# Changing a minibinder against a DUF402 domain-containing protein

The target was a DUF402 domain-containing protein.

Target sequence: MKHKRFDYRQWHRVEPGTGQQLVQPWAGGWVSEFRAEQVNKPLVVLVCGQTRTILQDGYRWVQYAEAGQHHALTVHLDPAGVPQQLYVDIGAAVGLDPDGIAYIDDLYLDVVALCDVQPDGRWRVTATEIIDVDEVEAALHAGQITPEQHALAWAEARAVQAALEAQTFAPVDIVRRYVRSLSV

Starting minibinder: QQNDSQHDLIRWEIKNLKRMMKSTLRRMMRILSSSSGGSSSSRRELRRLMRRFMELMEEVIENIERLQ

Predicted starting complex, target first:
Amino acid sequence: MKHKRFDYRQWHRVEPGTGQQLVQPWAGGWVSEFRAEQVNKPLVVLVCGQTRTILQDGYRWVQYAEAGQHHALTVHLDPAGVPQQLYVDIGAAVGLDPDGIAYIDDLYLDVVALCDVQPDGRWRVTATEIIDVDEVEAALHAGQITPEQHALAWAEARAVQAALEAQTFAPVDIVRRYVRSLSV
Amino acid sequence: QQNDSQHDLIRWEIKNLKRMMKSTLRRMMRILSSSSGGSSSSRRELRRLMRRFMELMEEVIENIERLQ
């Protein structure tokens, strides 16, 4: 289990001094927003069998998390606010460090998704995938997580995947409303 | 702590690259196992996929060097 901090300002892909990391209360939890003004090398990933650019100039990474939950949703948005990837970290706990930076006590499994923007502006999930299975299994065998943490990670990942596919994973609309509120 | 966060990002990038390399390899293997695998169009696609695989591997090496 690893204390993972969501702070991207010092990432080698981001031109020094051009990244912002902002955290604020929202909808009963918090939003952690990374804005990349200038990106030295665009980041391309494979998600649900498709290639997506998730980091380039003007992209935003908007994360929602809430105390007591075992997940954090990050939406990778292009400059027009179009979601390129939904990325759900699975963890034992989420919170804010003393310096205000969001964290997750990482349990290695992640759920990734693609979505379409509907005519009414809602985001409809069209594909999901649980990833990093080999990493969580290796962590169990190396004693880095307990059998209870391993079971929690899988139960949470499956529940998140099911909720995404049913269009009932509440953080999706919470992030969407946050993003739309900034356009006003 | 800052170094740990940067190393976490580099490891995450390596995981993404490995997933893309696995996908590229599976596509190459499908061509090699098909009955048309010796055609000129199949050979051109295989060469394209091989170049892509090598590009991804070079990027992995760059990221491993950043962990040093």

Every structure and every effect on binding described here was predicted by computer, and none was measured.

## Round 1: W12V and E13K

On the binder's first helix, W12 nestled among target W11, L43, I54, W61 and Y87, hydrogen-bonding to Y87. Its neighbour E13 hydrogen-bonded to target W11 and H12 and formed a salt bridge with R13.

The mutant was predicted to bind far less avidly than the parent, here the starting design. It could not be placed reliably on the target. Valine probably left the hydrophobic site underfilled, while lysine would have faced a like charge.

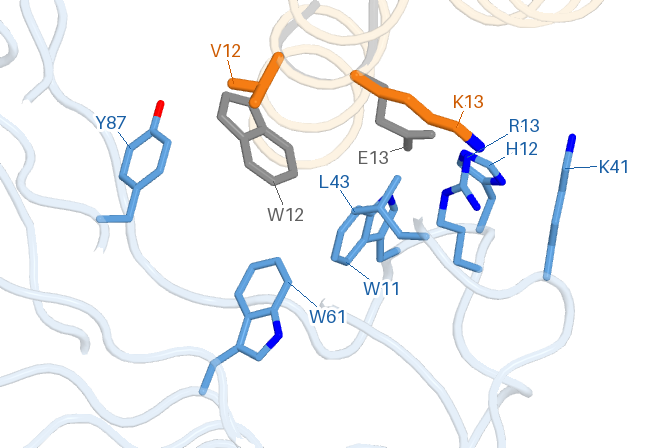
W12V and E13K overlaid on the parent's pose near target W11, R13 and Y87, with old side chains gray, new ones orange and target residues blue. Throughout, dashed lines are the polar contacts of just the one model drawn; a bond that most other predictions lack is treated as absent in the text.

## Round 2: E13M and R66N

Binder E13 engaged the target's W11–R13 loop, and R66, on the second helix, leaned against H12 of that loop.

Predicted binding after these changes was sharply reduced, and no dependable pose emerged. Methionine cannot replace a carboxylate's salt bridge, and asparagine may have been too short to reach H12.

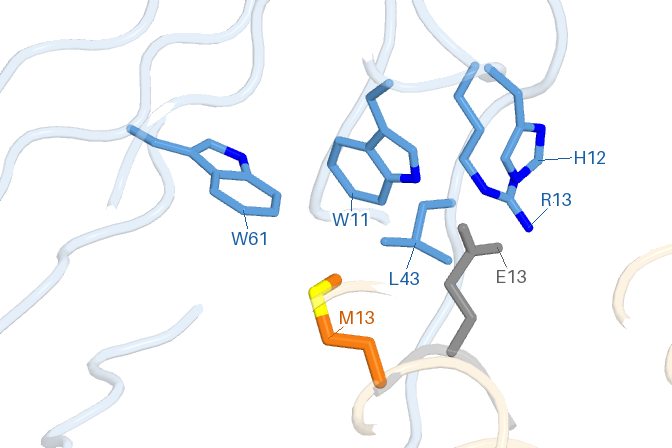
E13M overlaid on the parent's pose beside target W11, H12 and R13.

## Round 3: E13V, K15Y and M20Y

Besides E13, this round altered binder K15, which paired with target D132 and E135, and M20, which lay along the target's V44–L46 strand.

Computed binding was much worse than the parent's, with the binder's position left uncertain. Removing the charged partners for both a basic and an acidic patch was a plausible cause, though the tyrosine at 20 may have contributed.

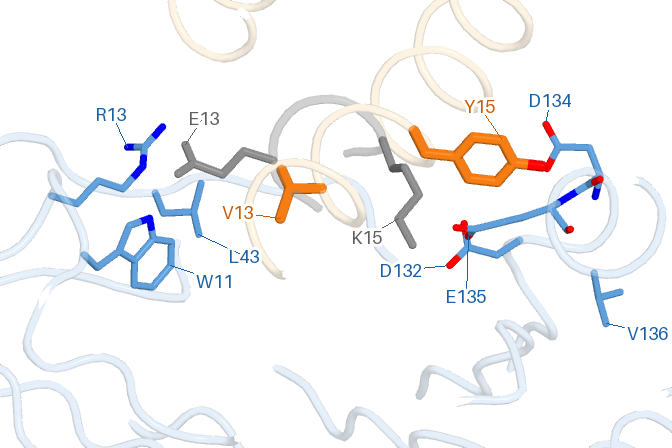
E13V and K15Y overlaid on the parent's pose near target R13, D132 and E135.

## Round 4: L9I and E13I

Binder L9 rested against the rings of target Y8 and W11, one helical turn from E13 and its salt bridge.

With both changes, the target was expected to be held far more weakly. Again there was no trustworthy complex. Isoleucine lacks glutamate's polar contacts, and its branch at the beta carbon suits a helix less well than leucine's shape does.

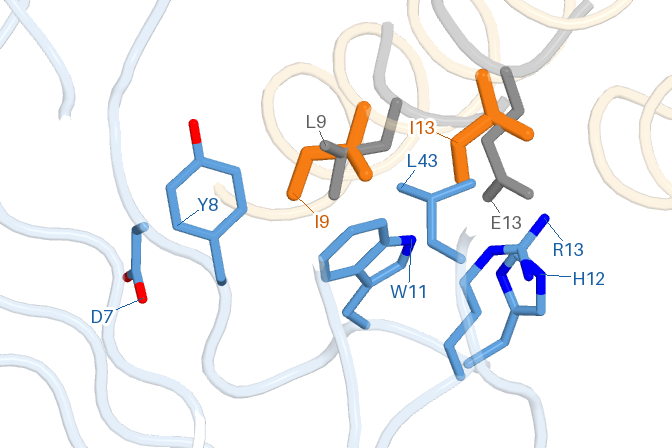
L9I and E13I near target Y8, W11 and R13.

## Round 5: I10V, E59R and R66K

Binder I10 only grazed target H12, against which R66 rested. E59, on the second helix, made salt bridges with target R13 and K41.

Modelled binding was much weaker, and the pose was unresolved. I10V and R66K were conservative, so suspicion fell on E59R, which turned attraction to a basic patch into likely repulsion.

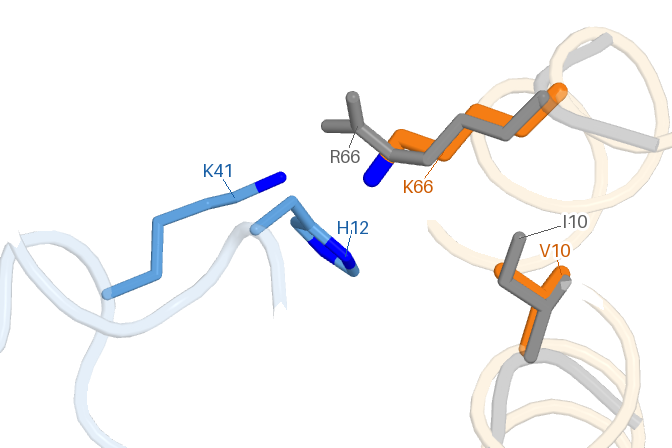
R66K and I10V near target H12 and K41.

## Round 6: Q1N, L9N and M20L

Binder Q1 had no lasting contact, L9 lay against target Y8 and W11, and M20 covered V44, V45 and L46.

This mutant was predicted to bind about as well as the parent, which was retained. In the binder, N1 brushed target R5, L20 kept only L46, and N9 stayed against both rings while hydrogen-bonding to the backbone of target D7. Binder N63 gained a hydrogen bond to target H12, whereas Q6 and D8 lost their packing against target Q10 and K2. Gains and losses apparently cancelled.

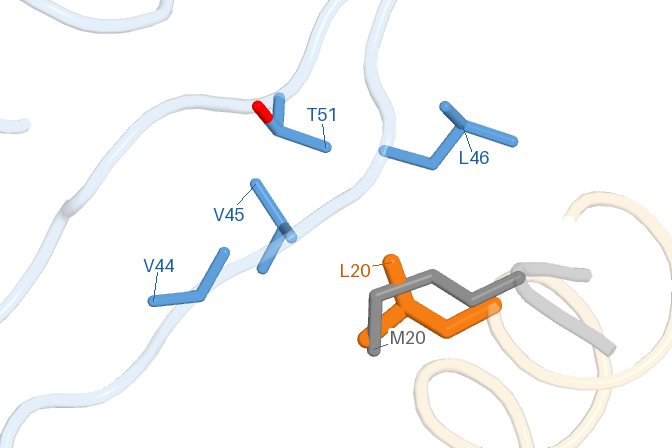
M20L beside target V44, V45 and L46.

## Round 7: L9S and W12D

Binder L9 and W12 together covered an aromatic patch that included target Y8, W11, W61 and Y87.

Computed binding fell steeply. S9 retained only target W11, and D12 traded the whole tryptophan site for a salt bridge to target K4. Binder K15 lost target D132, although N16 gained a hydrogen bond to the backbone of target V44. New polar contacts seemed poor compensation for so much lost hydrophobic surface.

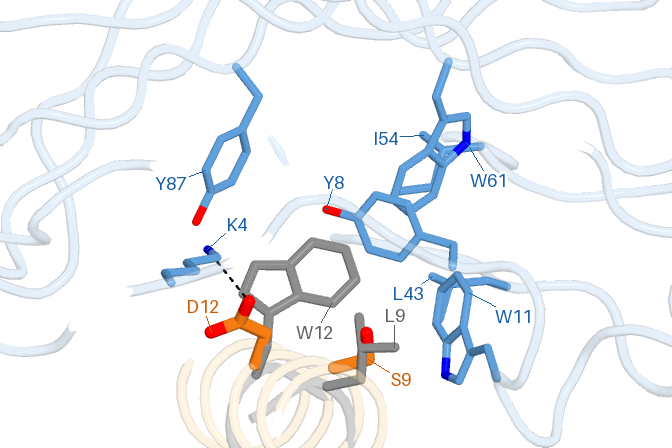
W12D and L9S among target K4, Y8, W11, W61 and Y87.

## Round 8: L9M, I10V and E59K

Binder L9 met target Y8 and W11, I10 skimmed H12, and E59 bridged R13 and K41.

Predicted binding was worse than the parent's. M9 kept both rings and also reached target W61, and V10 still skimmed H12, but K59 found no stable partner. The lost salt bridges were the likeliest explanation.

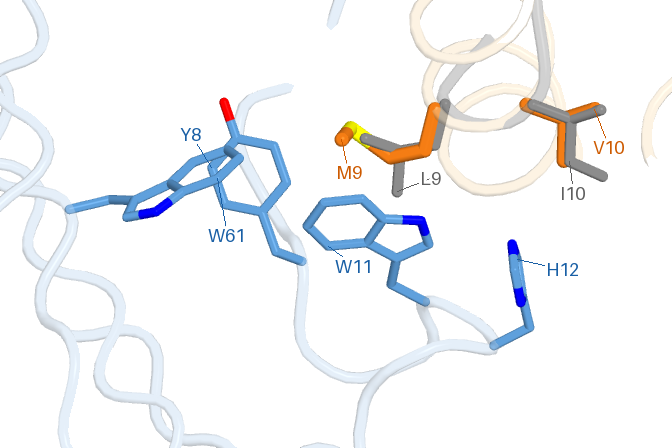
L9M and I10V near target Y8, W11, H12 and W61.

## Round 9: Q2E, D8N and R19D

Binder D8 formed a salt bridge with target K2. Q2 lightly touched target Q10, and R19 did the same with L46 and I131.

The target was expected to be held more weakly by this variant. Binder E2 settled against Q10, but N8 only grazed target K2 and H3, and D19 only L46. Losing the K2 salt bridge may have mattered, as may putting an acid near target E129.

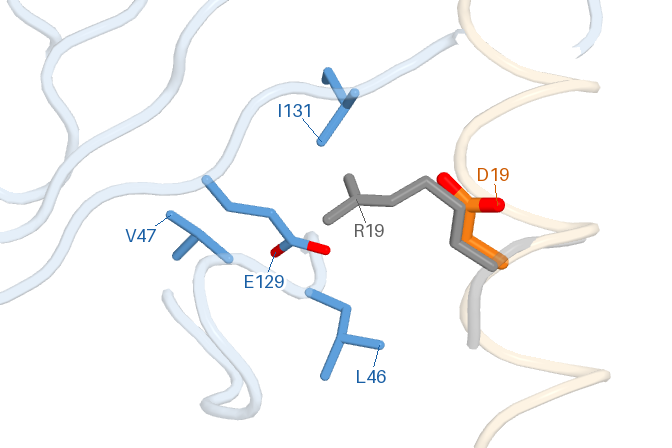
R19D near target L46, E129 and I131.

## Round 10: S5T, L9T and R19M

Binder S5 made glancing contact with target R5, as did R19 with L46 and I131, while L9 lay against Y8 and W11.

Binding was computed to be much weaker. T5 and M19 remained marginal, and T9 lost target Y8. Binder N16 gained hydrogen bonds to the backbone of target V44 and L46, and E59 packed against K41, without rescuing the design. A short, beta-branched residue at 9 may have fitted poorly, though the contacts hardly explained so large a drop.

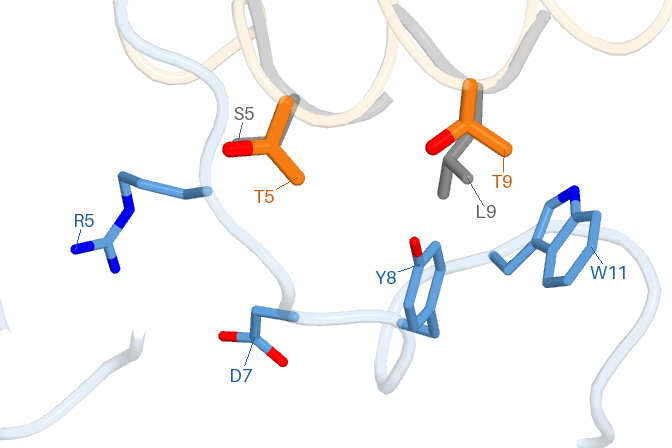
L9T and S5T near target R5, D7, Y8 and W11.

## Round 11: S5R and E59S

Binder S5 sat at the edge of the interface by target R5, and E59 paired with target R13 and K41.

The mutant was predicted to bind less avidly than the parent. The new arginine lay close to the target's own R5, S59 merely brushed K41, and binder Q6 lost its packing against target Q10. Both changes probably worsened the charge match with a basic surface.

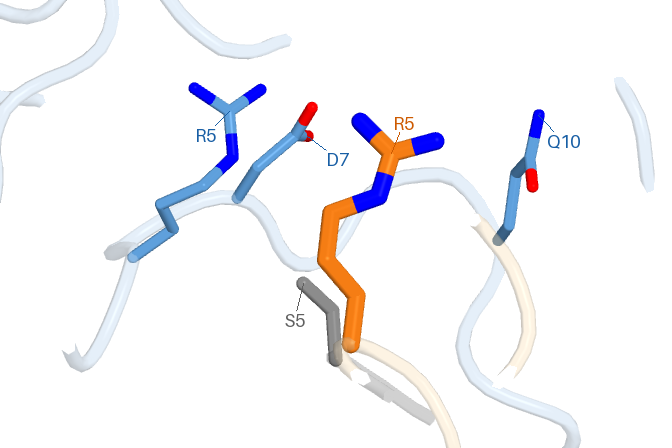
S5R near target R5, D7 and Q10.

## Round 12: W12F, E13H and N16F

Binder W12 filled the hydrophobic site, E13 held the adjoining target loop, and N16 rested on target V45.

Modelled binding was greatly reduced, with no reliable placement of the binder. Phenylalanine at 12 could not have hydrogen-bonded to target Y87, and histidine lacks the negative charge that paired with R13. The effect of F16 could not be separated from these.

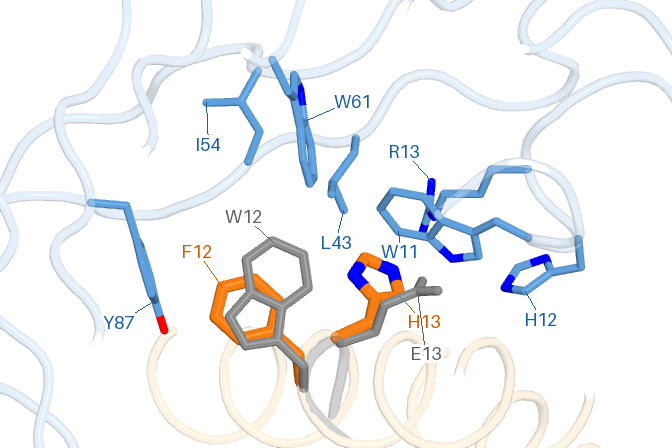
W12F and E13H overlaid on the parent's pose near target W11, R13, W61 and Y87.

## Round 13: N16Q and L17H

Midway along the first helix, binder N16 touched target V45, while L17 made no consistent contact.

Predicted binding was better than the parent's, and this variant became the new parent. Q16 stayed against V45, and H17 made light contact with target R13, L43 and V44. Glutamine favors a helix more than asparagine does, and histidine may have extended the interface a little, but neither change was tested alone.

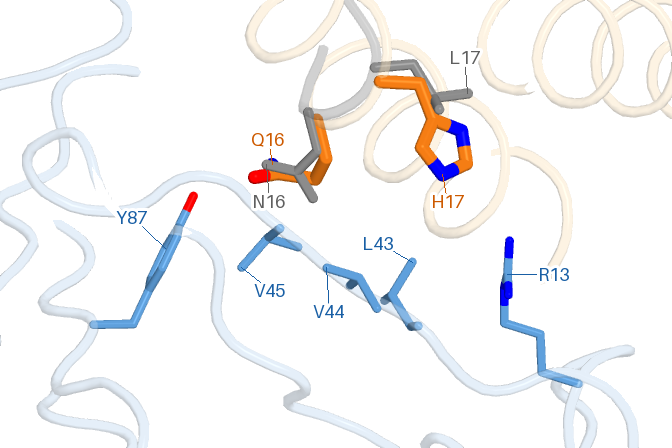
N16Q and L17H beside target R13, L43, V44 and V45.

## Round 14: L9I, Q16E and H17W

In the new parent, L9 met target Y8 and W11, Q16 met V45, and H17 skirted R13, L43 and V44.

With these changes the target was expected to be held far more weakly. Yet I9 and E16 kept their predecessors' contacts, and W17 pressed against R13 and L43. Binder R19 gave up a salt bridge with target D132 for contacts with I131 and the L46 backbone. The contacts did not account for the loss, though beta branching at 9 or a charge beside hydrophobic V45 could have been costly.

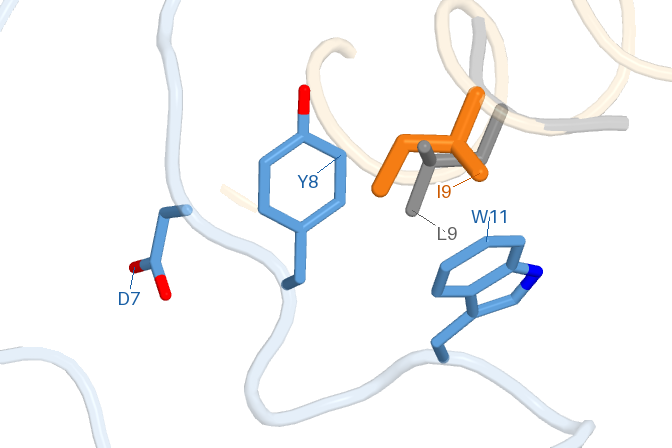
L9I beside target D7, Y8 and W11.

## Round 15: L9R and M20L

Binder L9 lay against target Y8 and W11, and M20 spanned V44 to L46.

Computed binding was about the same, so the parent stood. R9 kept both rings and hydrogen-bonded to the backbone of target D7, much as N9 had, while L20 kept V44 and L46. Binder E13 added packing against target H12, and H17 a hydrogen bond to R13. Arginine's long aliphatic stem apparently stood in for leucine.

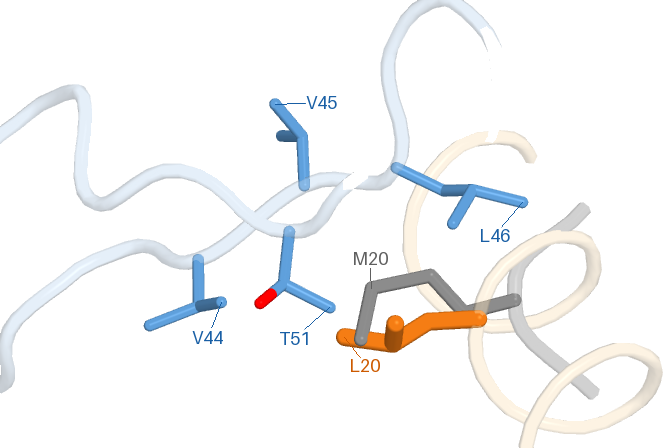
M20L against target V44, V45 and L46.

## Round 16: S5D, M20L and S23H

Binder S5 grazed target D7. Farther along the helix, M20 covered target V44 to L46, and S23 touched L46.

The mutant was predicted to bind more avidly than the parent, and replaced it. D5 formed a salt bridge with target R5, while L20 and H23 preserved the strand contacts. Binder H17 and N63 gained hydrogen bonds to target R13 and H12, respectively. The salt bridge was the most persuasive explanation, since M20L had appeared in neutral variants and an arginine at 5 in a weaker one, but S23H may have helped too.

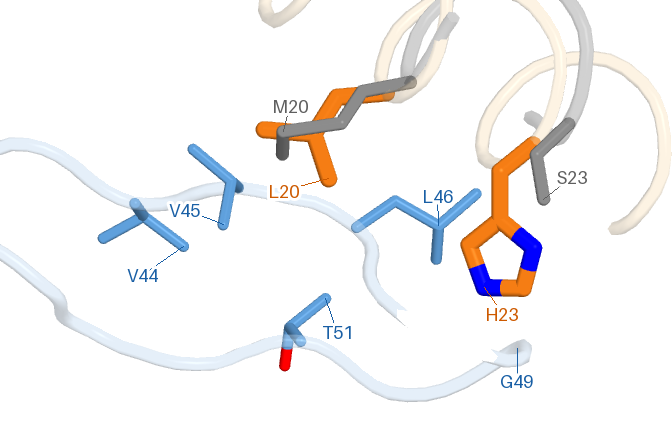
M20L and S23H near target V44, V45, L46 and G49.

## Round 17: E13R and E59D

Binder E13 and E59 converged from separate helices on target R13. E13 also hydrogen-bonded to target W11 and H12, and E59 paired with K41.

Predicted binding dropped sharply, and the complex could not be modelled with confidence. Arginine at 13 would have confronted the target's arginine, and aspartate at 59, though still acidic, may have fallen short of its partners.

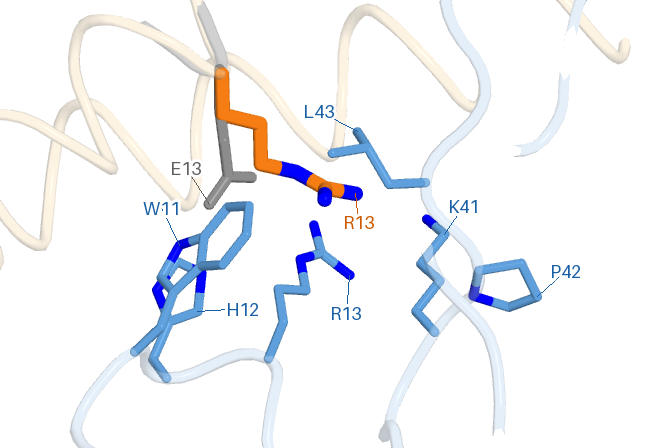
E13R near target W11, H12, R13 and K41.

## Round 18: L9R and K15R

Binder L9 still lay against target Y8 and W11, and K15 made salt bridges with D132 and E135.

Modelled binding was on par with the parent's, and neither change was kept. R9 again added a hydrogen bond to the target D7 backbone, and R15 preserved both salt bridges. However, binder Q6 lost its hydrogen bond to the target Q10 backbone, and W12 lost contact with target I54 and W61, perhaps offsetting any gain.

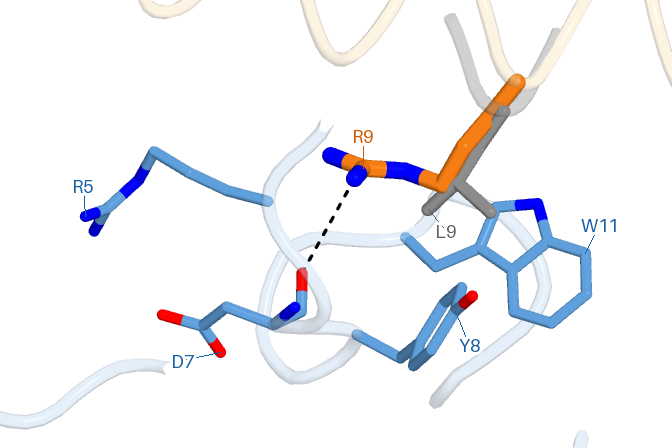
L9R beside target R5, D7, Y8 and W11.

## The final design and what the target wants

The best design came from round 16 and carried S5D, N16Q, L17H, M20L and S23H. It had a confidently modelled interface and was predicted to bind better than the starting design.

Final sequence: QQNDDQHDLIRWEIKQHKRLMKHTLRRMMRILSSSSGGSSSSRRELRRLMRRFMELMEEVIENIERLQ

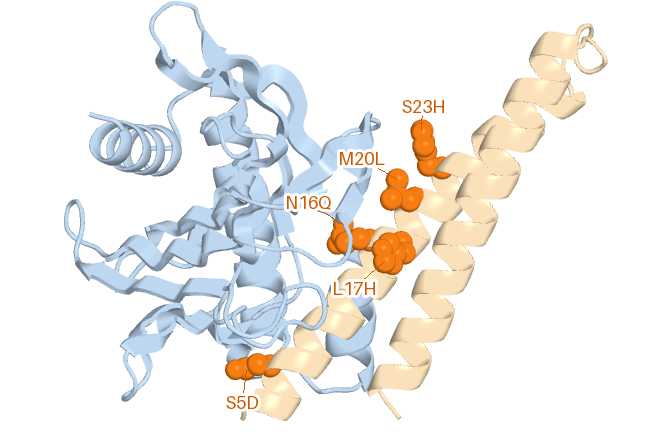
The final complex, with the target pale blue, the binder pale orange and the side chains that differ from the start as orange spheres.

Because changes always came in groups, the preferences at individual positions remained inferences. The predictions favored a first helix centred on W12, filling the site formed by target W11, L43, I54, W61 and Y87, and E13, holding the W11–R13 loop. Every variant that replaced either fared far worse, and none lacking E13 gave a reliable pose.

They also favored matching charges around that core: glutamate at binder 59 for target R13 and K41, aspartates at 5 and 8 for target R5 and K2, and lysine or arginine at 15 for target D132 and E135. Binder R19 ended up paired with target E129, and both variants that replaced it were predicted to be weaker.

At binder 9, leucine, arginine and asparagine all appeared acceptable against target Y8 and W11. Along the target's V44–L46 strand, the preferred design had glutamine at 16, leucine at 20 (where methionine also served) and histidine at 23, with another histidine at 17 reaching target R13. The predictions argued against shrinking W12, placing positive charge at 5, 13 or 59 and, more tentatively, putting serine or a beta-branched residue at 9.